# Tuning a nanobody against a Bacillaceae lipoprotein

The starting design is a 118-residue nanobody, modelled against a Bacillaceae lipoprotein with all three CDR loops and part of its framework touching the target.

Target: MNKHVVFILIVTFFMFCGCTKKEIYRYEGEPLEIAVAGDKKLPRFQNIVYDYVALADLDQSDTRYDALIITRSAFPEADQDKYVPFFQSVKYPVFFYGADDFKYFAFTVEGMTIDMAKYENSPYVQGFKNLDDGTRIGWGFELPNDEKEKVDEKEMLLRIFNAINSNND

Starting nanobody: QVQLVESGGGLVQAGGSLRLSCVVSGSDLIIDMMGWYRQAPGKQRELVAAILSDDRTYYVDSVKGRFTISKDNAKKTVYLQMNSLKPEDTADYFCNLISADPFGLTVWGQGTQVTVSS

Predicted complex (target, then binder):
Amino acid sequence: MNKHVVFILIVTFFMFCGCTKKEIYRYEGEPLEIAVAGDKKLPRFQNIVYDYVALADLDQSDTRYDALIITRSAFPEADQDKYVPFFQSVKYPVFFYGADDFKYFAFTVEGMTIDMAKYENSPYVQGFKNLDDGTRIGWGFELPNDEKEKVDEKEMLLRIFNAINSNND
Amino acid sequence: QVQLVESGGGLVQAGGSLRLSCVVSGSDLIIDMMGWYRQAPGKQRELVAAILSDDRTYYVDSVKGRFTISKDNAKKTVYLQMNSLKPEDTADYFCNLISADPFGLTVWGQGTQVTVSS
């Protein structure tokens, strides 16, 4: 009788403590596979698979990915002119995460650089998708204009996922 | 809807000058950058000069001190003053603009030919 009571209490304690260690956030859209270029580890979501890859290994026509997210550590690489043809032709949406002090045309126009595209108050996330008719659609996700608010990475990523889903058709 | 029309190209002797003009027409845009590019036969198109919305200017090294980019906002026009022209400046010259609204819109003109003879 005493061994069974002790065992039950121990099991209950471990289950309670273990449930709080890892956060996987809710996401109720279509499953997405997302390439990520850069060192930042993004918050985990249900139905979201991140594939952390070198930018140089990406193919503009790869059907495996629903989108590309580029984080700050990869911005200097992405700014090289050799990547301009990739950004001009990539078939899946591209998002620049943490791009709040320049405009993304630094990456999509030959000869342009981040220094030339410097701009105060750019959207924290900037994204685009090349359309079949040769035009682009774009996204800008602003930080709140309240100086006391932190970047809510969960909220920013949910906005990215919703943008991807709205344009997968 | 937005169009760029270049003018002012032509044939000029080495050491001469030309002034290129690029007129913007169409809907209202917030213009982040206007630039001049050139493409010589058998070569890739290269940035020659750019002027940003805050009036910063950039030049490729081969034209510094000889070329000047400027703008007239009232006329919606960007200019390239080209002095001390060399045969190596012979190319098609293209105006472009970049507007972040809608993100990364790039518009190109049809080009104007500059030929510099020795």
């Amino acid at each position: 009788m005493n061994k069974h009571v002790v065992f039950i209490l121990i099991v209950t304690f471990f289950m309670f403590c273990g449930c709080t260690k890892k956060e996987i956030y809710r996401y109720e859209g279509e499953p997405l596979e997302i390439a990520v270029a850069g060192d930042k580890k993004l918050p985990r979501f249900q139905n979201i698979v991140y594939d952390y890859v070198a930018l140089a290994d990406l193919d503009q026509s790869d059907t495996r990915y629903d989108a590309l997210i580029i984080t700050r550590s990869a911005f200097p690489e992405a700014d090289q002119d050799k990547y301009v043809p990739f950004f001009q032709s990539v078939k899946y949406p591209v998002f620049f995460y943490g791009a709040d002090d320049f405009k993304y045309f630094a990456f999509t126009v030959e000869g342009m650089t981040i220094d030339m595209a410097k701009y105060e108050n750019s959207p924290y996330v900037q994204g685009f998708k090349n359309l079949d008719d040769g035009t682009r659609i774009g996204w800008g996700f602003e930080l709140p204009n309240d100086e006391k608010e932190k970047v809510d990475e969960k909220e920013m990523l949910l906005r990215i996922f919703n943008a991807i889903n709205s344009n997968n058709d | 809807q937005v169009q760029l029309v270049e003018s002012g190209g032509g044939l000029v002797q080495a050491g001469g000058s030309l002034r290129l003009s690029c007129v913007v027409s169409g809907s209202d845009l917030i213009i982040d950058m206007m630039g001049w590019y050139r493409q010589a036969p058998g070569k890739q198109r290269e940035l020659v000069a750019a002027i940003l919305s805050d009036d910063r200017t950039y030049y490729v090294d081969s034209v510094k001190g000889r070329f000047t980019i400027s703008k007239d906002n009232a006329k919606k026009t960007v200019y390239l003053q080209m002095n001390s022209l060399k045969p190596e400046d012979t190319a098609d010259y293209f105006c472009n603009l970049i507007s972040a609204d809608p993100f990364g819109l790039t518009v190109w003109g049809q080009g104007t030919q500059v030929t510099v003879s020795s």

Numbering runs sequentially along each chain, not by an antibody scheme. The binder's Met33, Leu47, Leu52, Tyr58 and Ile98 cover a hydrophobic target patch formed by Phe105, Val109, Met112 and Met116. Nearby, binder Asp32 forms a salt bridge with target Lys103, while binder Tyr37, Arg56 and Gly104 supply hydrogen bonds.

All structures and changes in binding here are computed, not measured.

## Leu52Val and Ile98Ser

Would Leu52Val with Ile98Ser hold the target more firmly? No, predicted binding weakens. In CDR2, valine trades leucine's contact with target Met116 for Phe105 and Met112. In CDR3, small, polar serine loses isoleucine's packing against target Phe105 and Val109. Lost hydrophobic cover may be the cost, though the whole pose also shifts.

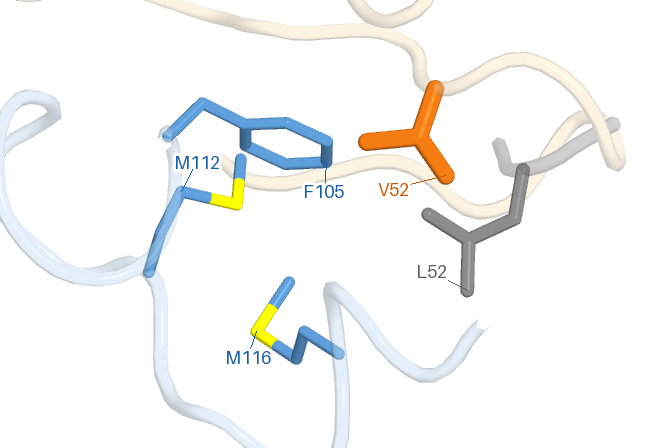
Leu52Val beside target Phe105, Met112 and Met116, with the old side chain gray, the new one orange and target residues blue. Only one of the repeated predictions is pictured each time, with dashes for its possible hydrogen bonds; the text follows the consensus of the predictions, so the two can differ.

## Met33Tyr and Phe103Tyr

Do Met33Tyr and Phe103Tyr hurt? Yes, predicted binding suffers badly. Binder Met33 had rested on target Met112, while Phe103 only grazed the target. The variant has no reliable placement, so contacts cannot tell us which tyrosine matters.

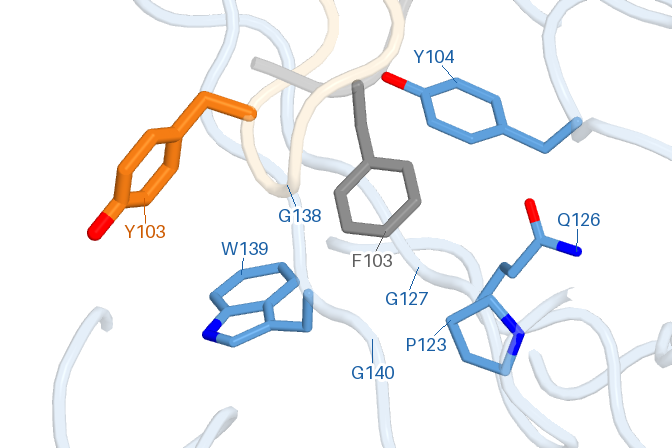
Phe103Tyr near target Tyr104, Gln126 and Trp139.

## Ile98Pro and Gly104Asp

True or false: Ile98Pro with Gly104Asp changes little? False; predicted binding deteriorates sharply. In the baseline, Ile98 covers target Phe105 and Val109, and Gly104's backbone bonds to target Arg136. No convincing pose remains, perhaps because adding proline and removing glycine both restrict CDR3's shape.

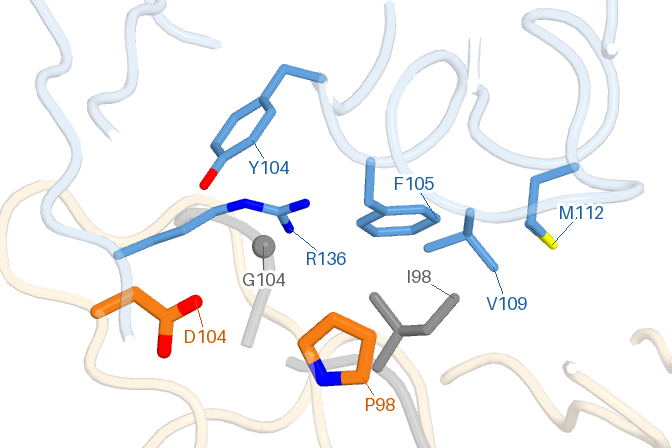
Ile98Pro and Gly104Asp with target Phe105, Val109 and Arg136.

## Asp32Pro

Would Asp32Pro tighten the hold? No, the predicted hold is far weaker, with no dependable pose. Proline cannot replace this CDR1 aspartate's salt bridge to target Lys103, and it may also distort the loop.

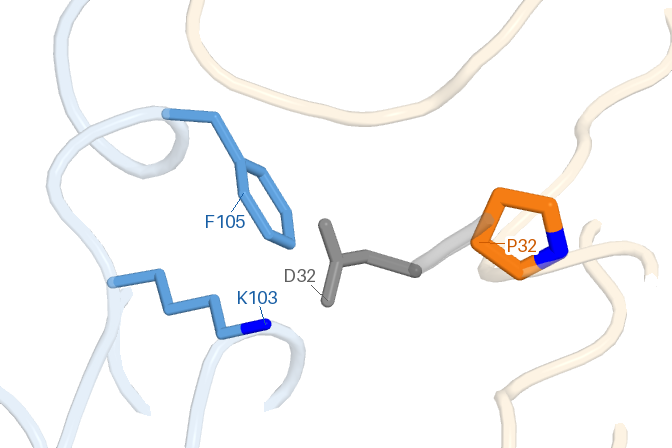
Asp32Pro laid onto the earlier pose, beside target Lys103 and Phe105.

## Ala50Met and Phe103Met

Is there a penalty for Ala50Met with Phe103Met? Yes, modelled binding suffers. Both original residues only brushed the target. Now Met50 meets target Met112, and Met103 nestles against target Tyr104, Pro123, Gln126 and Trp139. However, binder Met33 loses its packing and Tyr37 its hydrogen bond to target Glu110's backbone, which may outweigh the gains.

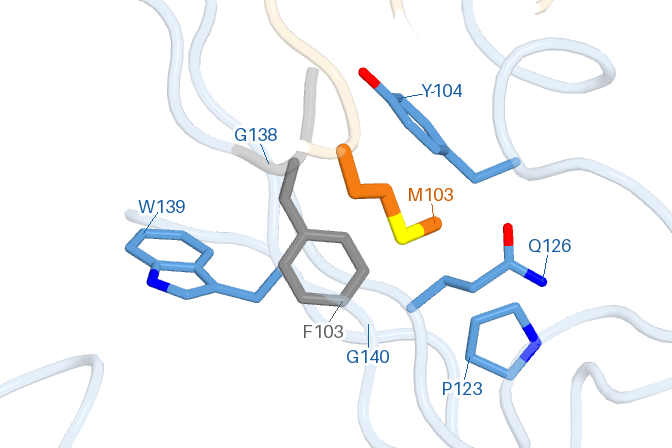
Phe103Met near target Tyr104, Pro123 and Trp139, with the old binder laid onto the new pose.

## Phe103Tyr and Gly104Phe

Is it true that Phe103Tyr with Gly104Phe makes little difference? No, computed binding declines. Tyr103 merely skims target Arg136. Phe104 lies against target Tyr104, Phe105 and Arg136, but glycine's backbone hydrogen bond is gone, and the added bulk apparently does not compensate.

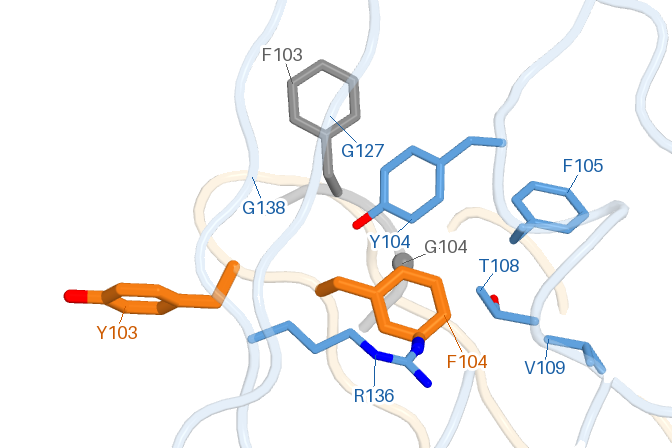
Phe103Tyr and Gly104Phe beside target Tyr104, Phe105 and Arg136.

## Asn96Gln and Phe103Ile

Would Asn96Gln with Phe103Ile give a firmer grip? No, a looser one is predicted. Position 96 loses its faint touch on target Val109, and Ile103 hardly reaches target Arg136. Binder Asp32 and Leu47 also lose some packing, a possible source of the decline.

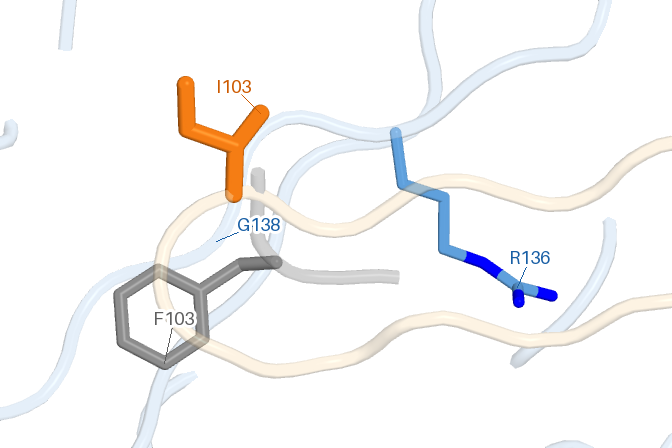
Phe103Ile near target Arg136 and Gly138, with the old binder laid onto the new pose.

## Pro102Leu and Phe103Gln

Do Pro102Leu and Phe103Gln hurt? No, they help predicted binding, and both enter the baseline. Where phenylalanine made glancing contact, Gln103 hydrogen-bonds through its backbone to target Tyr104 and Arg136, and through its side chain to the backbone of target Gly138. Binder Leu105 also settles against target Thr135 and Arg136.

Neither residue at 102 makes steady contact. Removing proline may free the loop, but this trial cannot separate the two mutations.

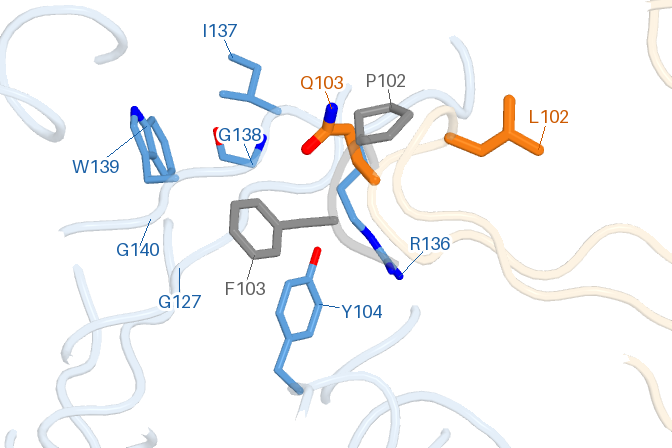
Pro102Leu and Phe103Gln with target Tyr104, Arg136 and Gly138.

## Tyr58Arg

True or false: Tyr58Arg is nearly neutral? False; predicted binding falls steeply. Arginine keeps this CDR2 position against target Met116 and adds a hydrogen bond to target Thr113, so the contacts do not explain the loss.

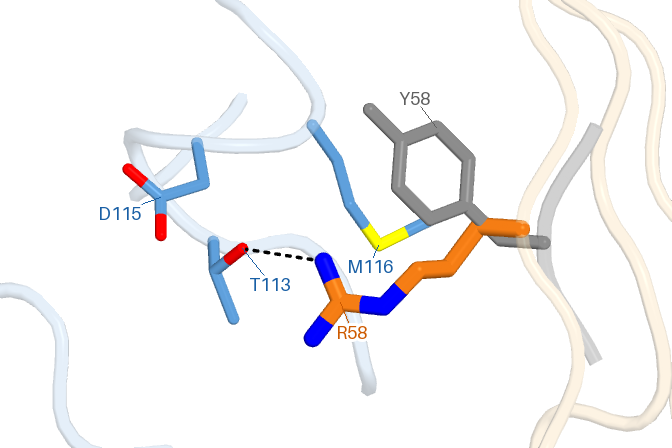
Tyr58Arg beside target Thr113, Asp115 and Met116.

## Gly104Asp and Leu105Ile

Would Gly104Asp with Leu105Ile bind more firmly? No, much less firmly in the prediction. Asp104 gains a salt bridge to target Arg136, but binder positions 103 and 104 lose their backbone bonds to it, and Ile105 gives up leucine's packing. A charge pair seems a poor trade for that close fit.

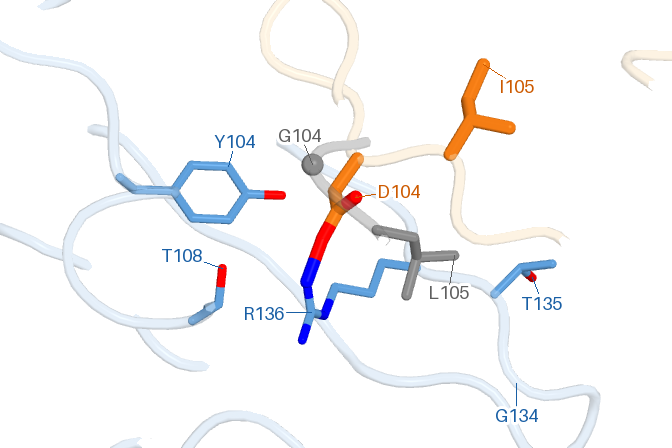
Gly104Asp and Leu105Ile near target Tyr104, Thr135 and Arg136.

## Asp32Pro and Leu52Phe

Does Asp32Pro with Leu52Phe do harm? Yes, predicted binding suffers greatly, and the placement becomes uncertain. Baseline Leu52 only brushes target Phe105 and Met116, whereas Asp32 supplies the salt bridge to target Lys103. Proline is the likelier culprit, given its earlier result alone.

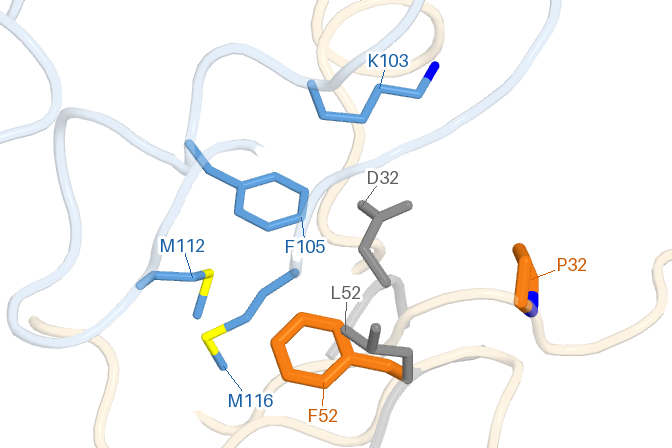
Asp32Pro and Leu52Phe with target Lys103, Phe105, Met112 and Met116.

## Leu52Phe

Does Leu52Phe alone leave things much as they are? No, predicted binding improves, and the mutation is carried forward. Leucine's light touch becomes packing against target Phe105, Met112 and Met116. An aromatic ring pairs well with another ring and with methionine sulfur, and it probably fills this patch better.

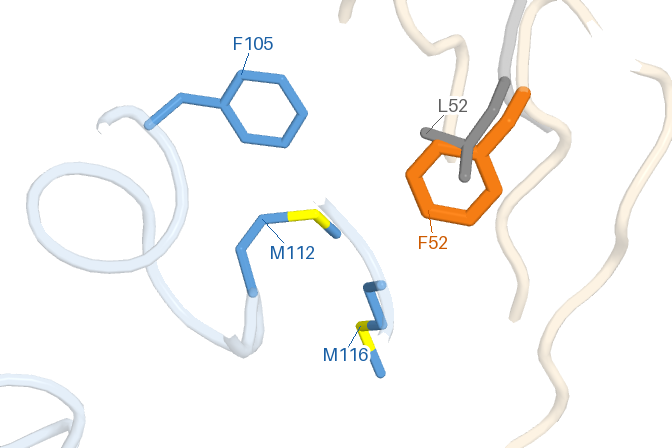
Leu52Phe among target Phe105, Met112 and Met116.

## Arg56Asp and Tyr58Leu

Would Arg56Asp with Tyr58Leu strengthen the hold? No, it is predicted to be far weaker, with no trustworthy pose. In the current baseline, Arg56 bonds to the backbone of target Met116, and Tyr58 leans on the same residue. Aspartate cannot donate that bond and might be repelled by target Asp115.

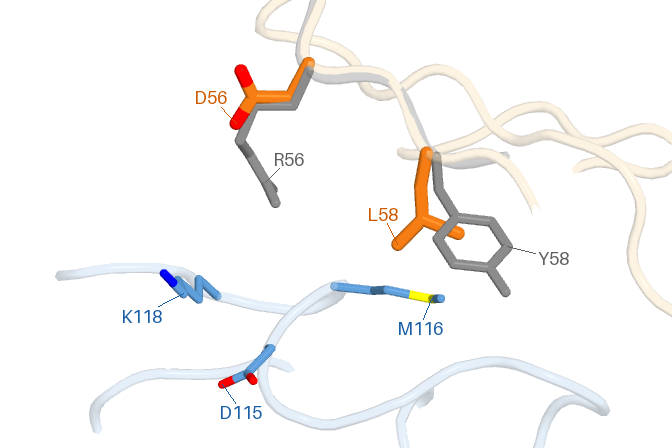
Arg56Asp and Tyr58Leu laid onto the earlier pose, near target Asp115, Met116 and Lys118.

## Phe52Trp

Does Phe52Trp cost anything? Yes, modelled binding drops a long way. Tryptophan keeps target Met112 and Met116 but loses Phe105, while binder Ile98 loses its contact with target Met112. The double ring may be too large for the space.

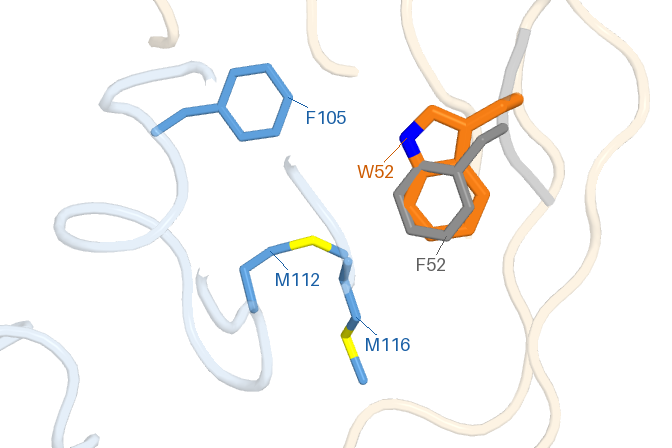
Phe52Trp beside target Phe105, Met112 and Met116.

## Arg56Tyr

True or false: Arg56Tyr hardly matters? False; computed binding deteriorates severely, and no clear pose emerges. Arginine's long, flexible reach to the backbone of target Met116, or its positive charge, may be hard to replace.

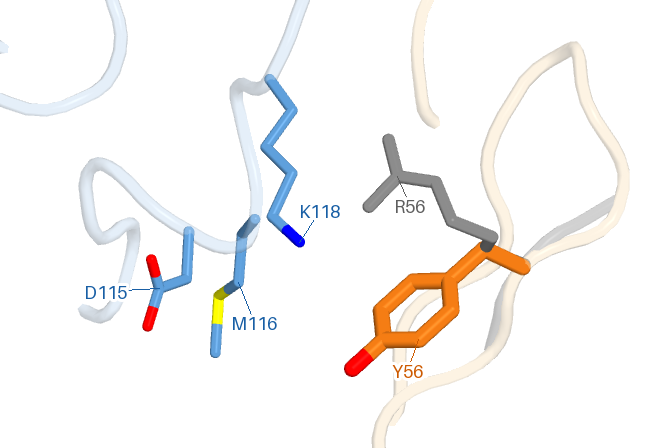
Arg56Tyr laid onto the earlier pose, near target Asp115, Met116 and Lys118.

## Tyr58Gln

Would Tyr58Gln hold on more firmly? No, predicted binding is about the same, and the baseline keeps tyrosine. Glutamine still rests on target Met116, suggesting that a ring is optional here. A salt bridge between binder Arg45 and target Glu110 disappears with no evident net cost.

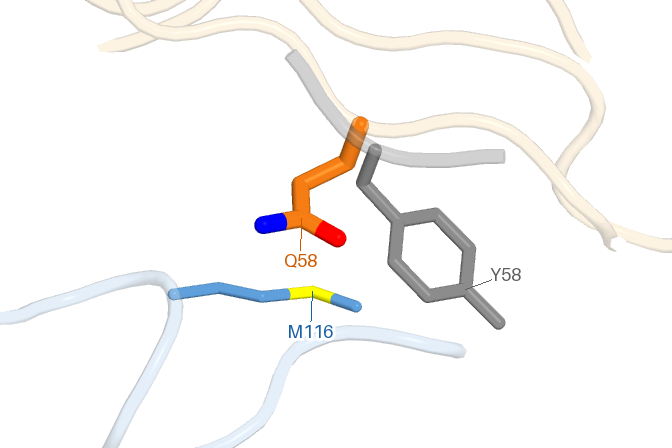
Tyr58Gln against target Met116.

## Gln103Lys and Gly104Gln

Do Gln103Lys and Gly104Gln hurt? No, predicted binding improves, and both are kept. Lys103 preserves the binder's backbone bonds to target Tyr104 and Arg136. Gln104 retains glycine's backbone bond to target Arg136 and adds packing against target Lys103, Tyr104 and Phe105. Its amide hydrogen-bonds to target Gln126 and the backbones of target Tyr104 and Phe105. Binder Leu102 now engages target Tyr104, Gly138 and Trp139 too.

Glutamine can both donate and accept hydrogen bonds, which may suit this site better than aspartate or phenylalanine, although none was tried alone.

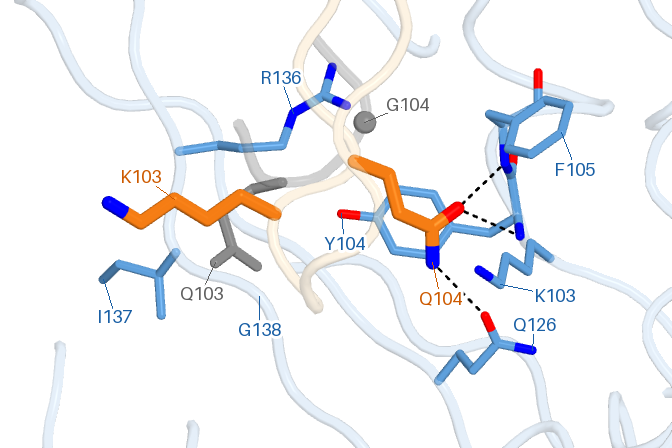
Gln103Lys and Gly104Gln with target Tyr104, Phe105, Gln126 and Arg136.

## What this target wants

The best design carries Leu52Phe, Pro102Leu, Phe103Lys and Gly104Gln, and is predicted to bind far better than the start, with a confidently modelled interface.

Final nanobody: QVQLVESGGGLVQAGGSLRLSCVVSGSDLIIDMMGWYRQAPGKQRELVAAIFSDDRTYYVDSVKGRFTISKDNAKKTVYLQMNSLKPEDTADYFCNLISADLKQLTVWGQGTQVTVSS

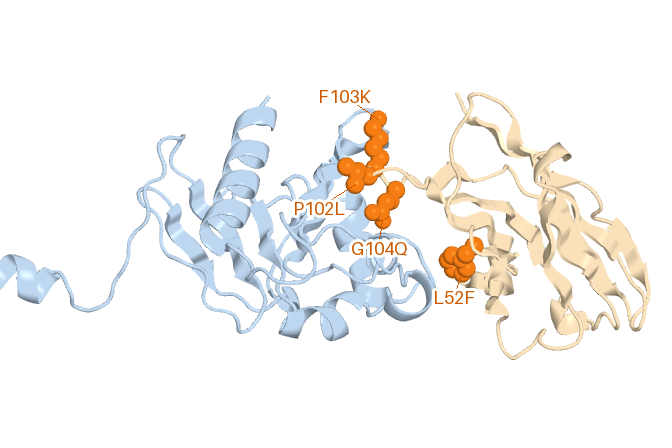
The final complex, with the target pale blue, the binder pale orange and side chains that differ from the start as orange spheres.

The predictions favor well-fitted hydrophobic cover over target Phe105, Val109, Met112 and Met116. Phenylalanine suits binder position 52 better than leucine or tryptophan, supported by Met33, Leu47 and Ile98. Position 58 accepts tyrosine or glutamine. Around that patch, they favor keeping binder Asp32 for its salt bridge, and Tyr37 and Arg56 for their bonds to the target backbone.

In CDR3, they favor backbone hydrogen bonds to target Tyr104 and Arg136, with a long polar residue at binder position 103, glutamine at 104 and leucines on either side.

The single mutations to avoid are Asp32Pro, Phe52Trp, Arg56Tyr and Tyr58Arg. Replacing Ile98 or putting aspartate at 104 also looks unfavorable, though only paired mutations test this. Several variants gain contacts yet lose predicted affinity, so weigh each new contact against whatever it displaces.